A minibinder for the TF-B3 domain-containing protein from Acereae

A phenylalanine on a loop between two strands marks one end of the site on this target, a TF-B3 domain-containing protein from Acereae. The binder is a helical miniprotein of 92 residues.

Target sequence, possibly a single domain of the protein: MEIFSKFLTETDIKARLTVPTHALMHFNMPVGDNNVELFPRDSDGNEWRFRCYTRPNGHPKPAFTTGWLDFVRVKGLQIGDQVTFSNEDEAGVVPQYRIRATRTITLFGEQHVIDLPQQFAPNA

Starting binder: SDLEEAKKAAKKLLKRAKEAGKLAKTPKNKRVAKRLYDQISVLLNLVKATIKFAAENPEDKEEIQKQKDELEMVIQIYSNVLDALFEVIAAQ

Predicted complex (target, then binder):
Amino acid sequence: MEIFSKFLTETDIKARLTVPTHALMHFNMPVGDNNVELFPRDSDGNEWRFRCYTRPNGHPKPAFTTGWLDFVRVKGLQIGDQVTFSNEDEAGVVPQYRIRATRTITLFGEQHVIDLPQQFAPNA
Amino acid sequence: SDLEEAKKAAKKLLKRAKEAGKLAKTPKNKRVAKRLYDQISVLLNLVKATIKFAAENPEDKEEIQKQKDELEMVIQIYSNVLDALFEVIAAQ
């Protein structure tokens, strides 16, 4: 099941991934905590480690902080690229998160979605 | 033409992806190489379709240039991906 999908903004490329608030219900945030670590796999089969942080008040603004900019660099993400975050095993106790990065091009008035695999070495 | 250079570049990428598949020794690396080959095959078909569009619509110079720019960007992406894949293969 898709948890969220968004087109990346300048903040997403330069600082952190702002995450829709409705996605929090899928992350099993521990009671009393304001962050949780997520371990999605990408389309190449690589596992990533993201820290999801949210504010402690009644107006959460969740974001992927730690690990996110490494993902941006390795995938060569730009403003306007799309990220889709999903859980492949909703019935299981342990979620199986997936993250997919895509770029859309337009040819002959038709959109073509290009999957963005690893473009750069992880420890560049 | 610039589109013919894009076709040559896409064909070269296809050869590189095929070679990566031959050099890959792990199941993961073989699968990544095959997936990339399939994606570049789609790119080559798009380049060929754009060449046909340009031949049939030579007055649409601005649209032809836009499509060429998009294809060149995708070609550069797959070139970077192949460079990274060969580094991974060299380390296997």

All structures and outcomes here are computed rather than measured, with each effect judged by comparing how predicted interfaces score.

At the start, that phenylalanine, target Phe108, and its neighbour Leu107 lie against binder helices 2 and 3. Helix 3 continues past target Ile105 and Ile114 to the loop spanning Leu116 to Phe120. On helix 2, binder Lys28 hydrogen-bonds to target Asn46, and binder Arg35 pairs with target Asp115. Each step modifies the current lead, initially the starting binder.

Step 1. Binder alanine 84 to lysine, in helix 3, is predicted to destabilize the complex greatly. The alanine only grazes target Gln118, Gln119 and Phe120, and with lysine the binder cannot be placed reliably. A long, charged side chain may be hard to fit beside this loop. The starting binder remains the current lead.

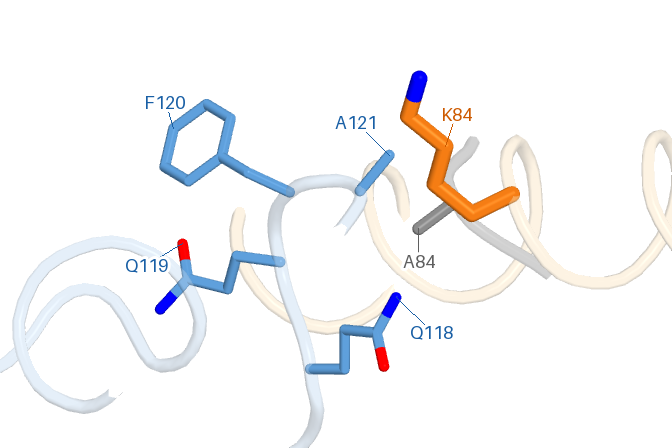
Alanine 84 to lysine beside target Gln118, Gln119 and Phe120, with the old side chain gray, the new one orange and target residues blue. These views use one predicted model apiece and draw its polar contacts as dashes; the text counts only contacts that most of the models share.

Step 2. Binder arginine 35 to tyrosine, in helix 2, with methionine 73 to tryptophan, in helix 3, is far inferior by the score. Besides its salt bridge, the arginine hydrogen-bonds to the backbone of target Ser43, while the methionine rests on target Arg103. The variant has no dependable modelled arrangement, so lost charge and added bulk are only possible causes. Neither mutation is kept.

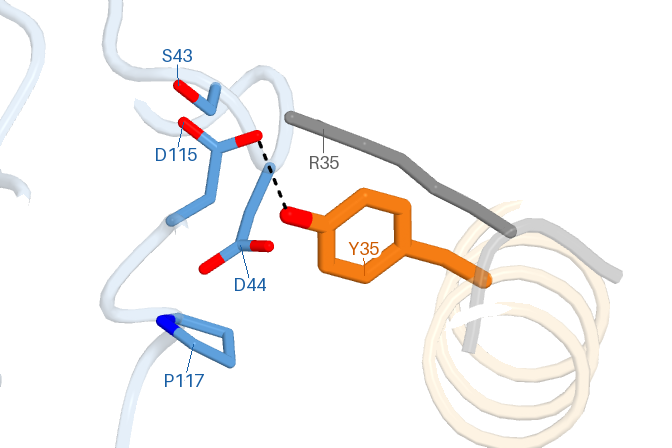
Arginine 35 to tyrosine, with target Ser43, Asp44 and Asp115.

Step 3. Binder arginine 35 to lysine and glutamine 39 to leucine, both in helix 2, together underperform in silico. Lysine keeps the charge that suits target Asp115 but has fewer hydrogen-bond donors, and leucine replaces an amide that skims target Asp115 and Pro117. The binder's placement becomes uncertain, leaving the cause unresolved, and the current lead stands.

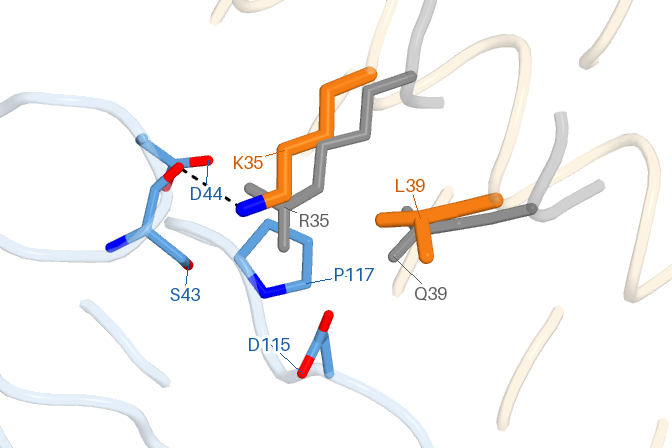
Arginine 35 to lysine and glutamine 39 to leucine, near target Ser43, Asp115 and Pro117.

Step 4. Binder phenylalanine 53 to lysine, in helix 2, is predicted to stabilize the complex greatly. Both side chains lie against target Phe108, but lysine adds a salt bridge to target Glu110. Its carbon chain probably stands in for the ring while its tip supplies a matching charge. Binder Thr50 and Glu63 also meet Phe108, while binder Ala49 leaves it and Arg35 loses its backbone hydrogen bond. This variant becomes the current lead.

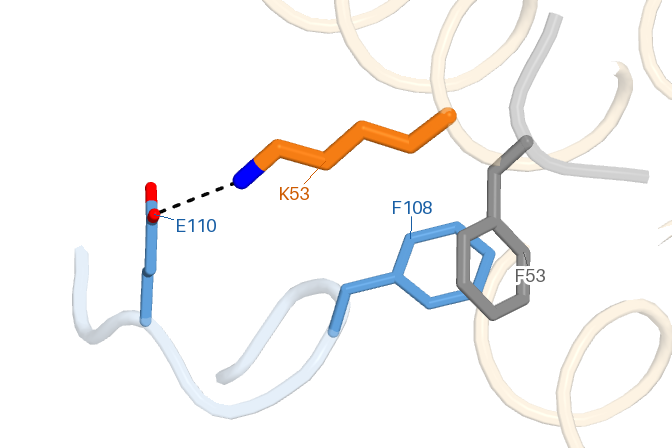
Phenylalanine 53 to lysine, with target Phe108 and Glu110.

Step 5. With glutamine 67 to methionine and isoleucine 77 to histidine, both in helix 3, the binder is predicted to bind much worse. Methionine still touches target Leu107 and Phe108 but forfeits the glutamine's hydrogen bond to the Phe108 backbone. Histidine retains contact with target Leu116 and Gln119, adding hydrogen bonds to Gln119 and the Pro117 backbone. These gains may not repay the missing bond and the packing lost at binder Met73 and Val74. The pair is dropped.

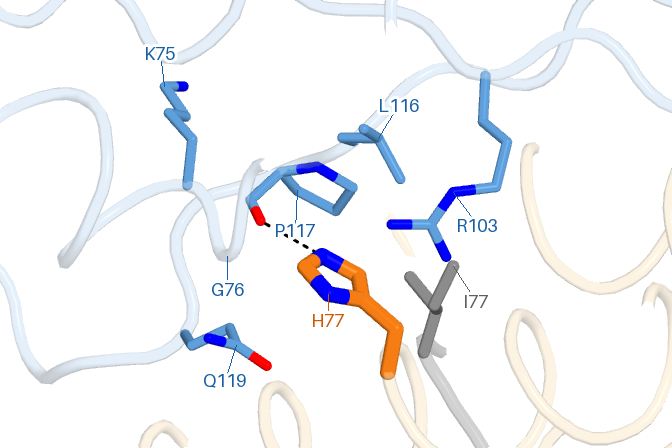
Isoleucine 77 to histidine, among target Leu116, Pro117 and Gln119.

Step 6. Binder valine 32 to histidine plus alanine 54 to phenylalanine, both in helix 2, is predicted to be very harmful. The valine sits against target Asp44, which histidine scarcely reaches, while the new phenylalanine makes fuller contact with target Phe108 than alanine does. Binder Glu63 loses Phe108, Ile77 loses target Leu116, and Arg35 loses its bridge to target Asp115. The larger rings may shift the binder, and neither is retained.

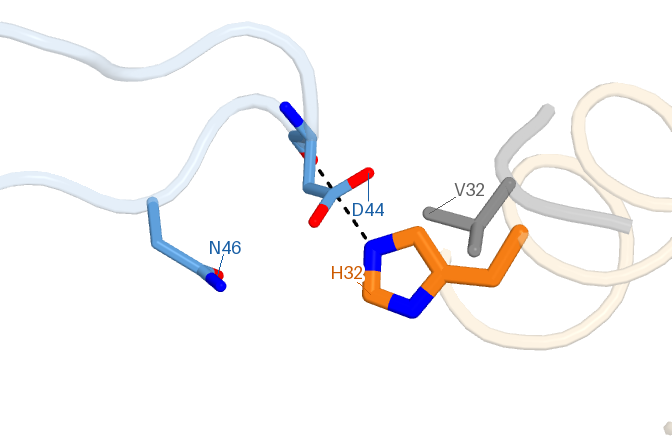
Valine 32 to histidine, beside target Asp44 and Asn46.

Step 7. Binder glutamate 63 to valine with asparagine 80 to aspartate, both in helix 3, is inferior by the score. Valine preserves the contact with target Phe108. The asparagine hydrogen-bonds to target Gln119 and nestles against it and Phe120, whereas aspartate makes no lasting contact. Trading a neutral amide for a charge plausibly explains the decline, though the mutations are not separated. The current lead is unchanged.

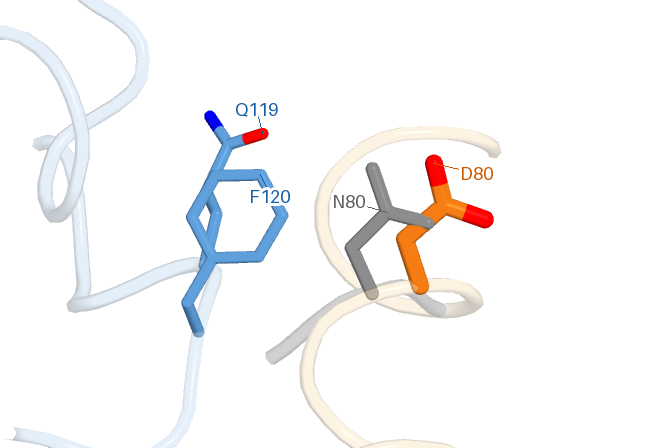
Asparagine 80 to aspartate, with target Gln119 and Phe120.

Step 8. Binder arginine 35 to asparagine, in helix 2, with isoleucine 77 to leucine, in helix 3, outperforms the current lead in silico. Asparagine gives up the arginine's salt bridges, by now to both target Asp44 and Asp115, and leucine keeps the contacts with target Leu116 and Gln119. Binder Glu70 gains target Leu107 and a hydrogen bond to the Thr106 backbone, and binder Ala84 settles against target Phe120. Helix 3 may sit better, but neither mutation can take sole credit. Both are carried forward.

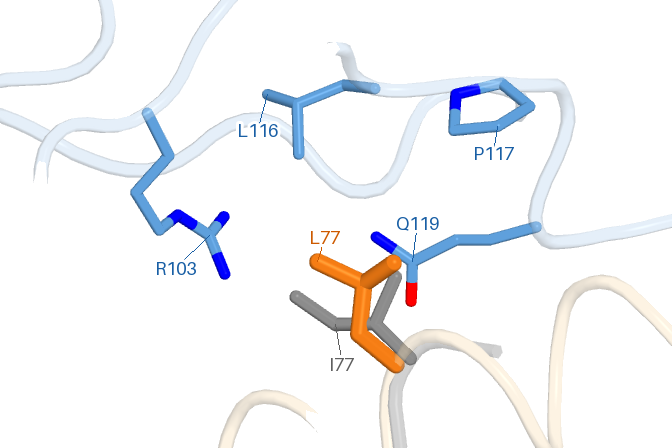
Isoleucine 77 to leucine, among target Arg103, Leu116, Pro117 and Gln119.

Step 9. Binder arginine 31 to lysine, in helix 2, with asparagine 80 to histidine, in helix 3, is predicted to destabilize the complex. Neither residue at position 31 holds a contact with the target. Histidine merely brushes target Gln119, losing the hydrogen bond and the contact with Phe120, which makes it the likelier cause. Both mutations are set aside.

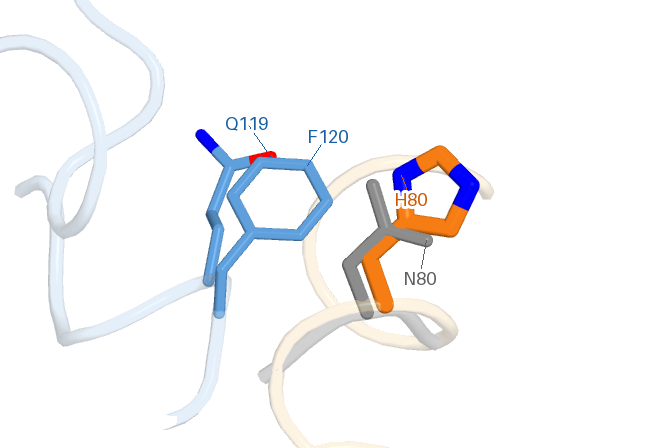
Asparagine 80 to histidine, next to target Gln119 and Phe120.

Step 10. With glutamate 70 to lysine and methionine 73 to valine, both in helix 3, the binder is predicted to bind worse. Lysine keeps the bond to the target Thr106 backbone and touches Leu107, but no longer Ile105. Valine appears too short to reach target Arg103. Binder Arg31 and Asn35 gain hydrogen bonds around target Asp44, yet binder Lys28 and Asn80 lose theirs. The current lead stays.

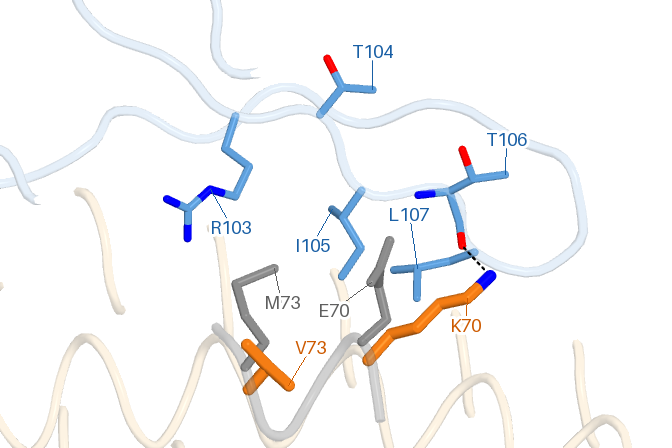
Glutamate 70 to lysine and methionine 73 to valine, along target Arg103 to Leu107.

Step 11. Binder leucine 77 to phenylalanine and valine 81 to threonine, both in helix 3, together underperform in silico by a wide margin. The ring adds a contact with target Pro117, while threonine keeps Pro117 but lets go of Gln119. Binder Glu70 loses its hold on target Thr106 and Leu107, suggesting that extra bulk or polarity here unsettles the helix farther along. Neither mutation goes forward.

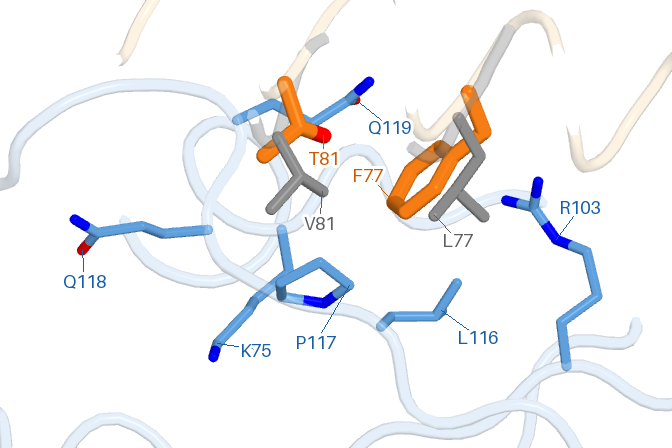
Leucine 77 to phenylalanine and valine 81 to threonine, with target Leu116, Pro117 and Gln119.

Step 12. Binder leucine 46 to asparagine, in helix 2, is predicted to be very harmful. Leucine spans target Leu107 and His112, whereas asparagine reaches only Leu107. A smaller, polar side chain probably covers this largely nonpolar patch poorly. The leucine stays.

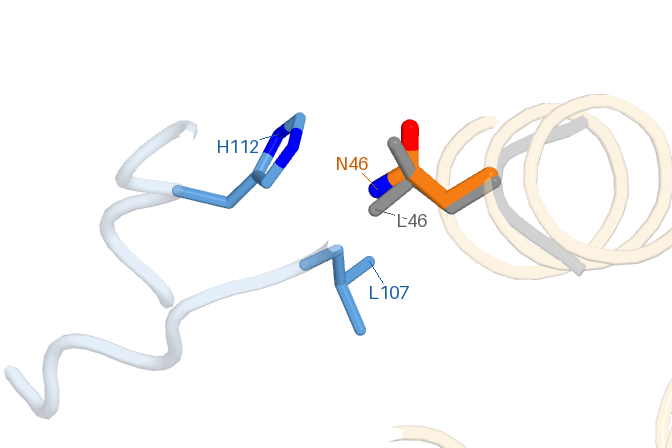
Leucine 46 to asparagine, beside target Leu107 and His112.

Step 13. Binder leucine 46 to lysine is far inferior by the score. Lysine keeps both of the leucine's contacts and adds a hydrogen bond to target His112, so the contacts alone do not explain the result. Taken with step 12, it suggests a cost to shielding a polar group from water here. The current lead again keeps its leucine.

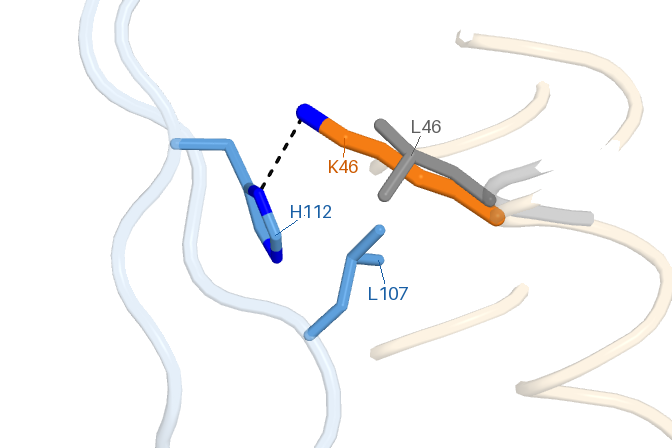
Leucine 46 to lysine, beside target Leu107 and His112.

Step 14. Binder asparagine 80 to tryptophan, in helix 3, is predicted to destabilize the complex severely. Tryptophan loses the hold on target Gln119 and Phe120, and binder Glu70 parts from target Ile105 and Thr106. New hydrogen bonds to target Asp44 evidently do not compensate. As with aspartate and histidine, the replacement seems unable to reproduce the fit of a small neutral amide, and it is dropped.

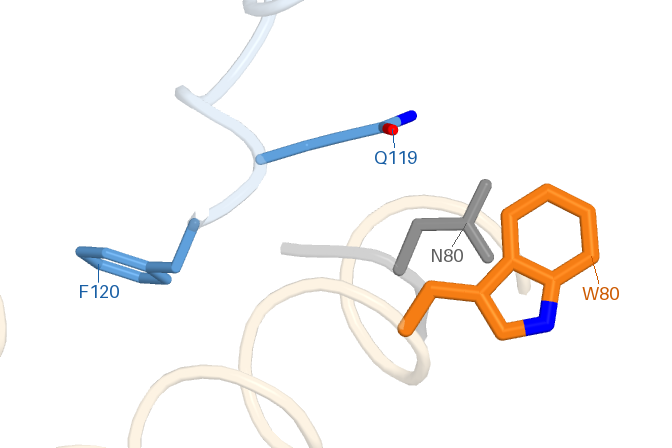
Asparagine 80 to tryptophan, with target Gln119 and Phe120.

Step 15. With glutamate 70 to leucine, in helix 3, the binder is predicted to bind much worse. The glutamate lies across target Ile105 and Leu107 and hydrogen-bonds to the backbone between them. The variant yields no trustworthy placement, so it is only an inference that a wholly nonpolar side chain suits this exposed backbone poorly. The current lead holds.

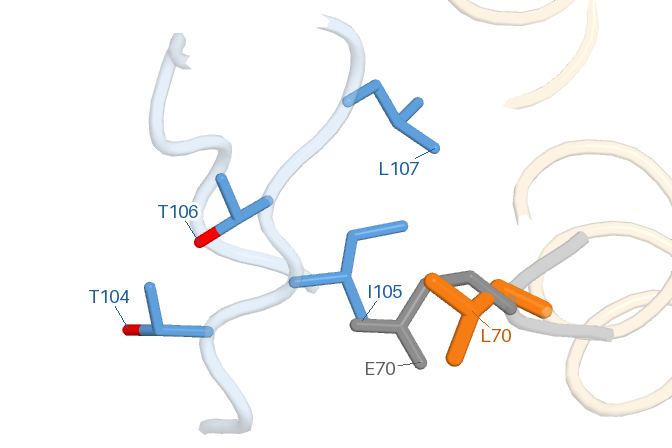
Glutamate 70 to leucine, along target Ile105, Thr106 and Leu107.

Step 16. Binder glutamate 70 to threonine with valine 88 to lysine, both in helix 3, is superior by the score. Threonine stays against target Ile105 and Leu107 without the Thr106 hydrogen bond, so that bond appears dispensable. Lysine hydrogen-bonds to target Gln118, which valine only skims, while binder Leu77 and Ala84 lose target Leu116 and Phe120, respectively. Either mutation or both may supply the gain, and both enter the current lead.

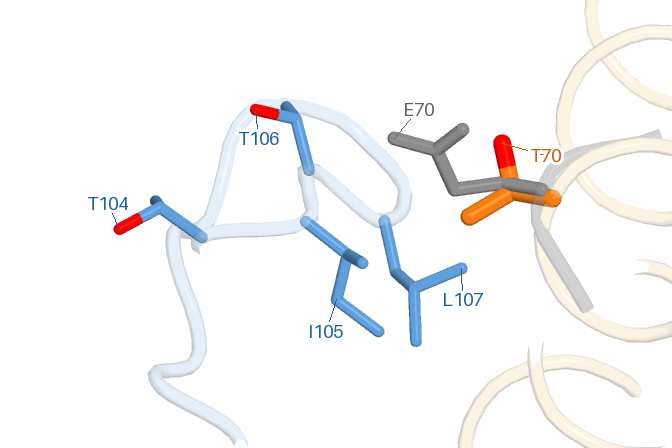
Glutamate 70 to threonine, along target Ile105, Thr106 and Leu107.

The best design is that of step 16, far superior to the start by the score and with a confidently predicted interface. It carries asparagine at 35, lysine at 53, threonine at 70, leucine at 77 and lysine at 88.

Final binder: SDLEEAKKAAKKLLKRAKEAGKLAKTPKNKRVAKNLYDQISVLLNLVKATIKKAAENPEDKEEIQKQKDTLEMVIQLYSNVLDALFEKIAAQ

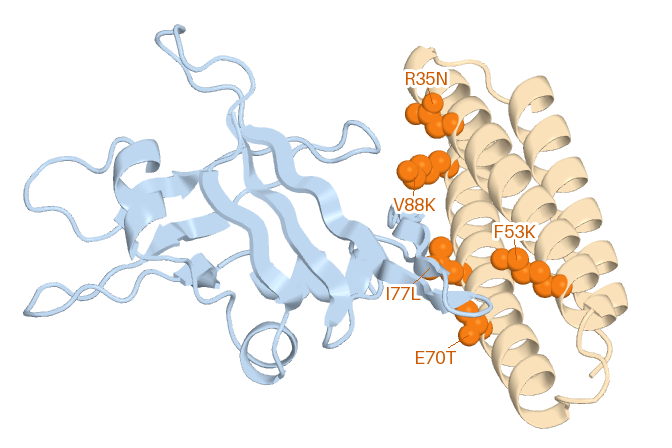
The whole final complex, with the target pale blue, the binder pale orange and side chains that differ from the start as orange spheres.

The predictions favor a binder that surrounds target Leu107 and Phe108. Binder position 46 calls for a nonpolar side chain such as leucine, and position 53 for a lysine that lies along Phe108 and reaches target Glu110, the only gain traced to a single mutation. Binder Thr50, Ala54, Glu63 and Leu71 complete this patch, with Gln67 bonding to the target backbone.

Along helix 3, the favored set is threonine at 70, a long methionine at 73 and aliphatic residues at 74, 77 and 81. A small neutral amide at 80 serves target Gln119, and lysine at 88 reaches target Gln118. On helix 2, binder Lys28 keeps its bond to target Asn46, while the salt bridges from position 35 can be spared, at least alongside leucine 77.

The predictions argue against polar or charged residues at binder position 46, leucine at 70, lysine at 84 and replacing the asparagine at 80. New rings at 32, 35, 54, 73 and 77 also fare poorly, though that evidence comes only from paired mutations.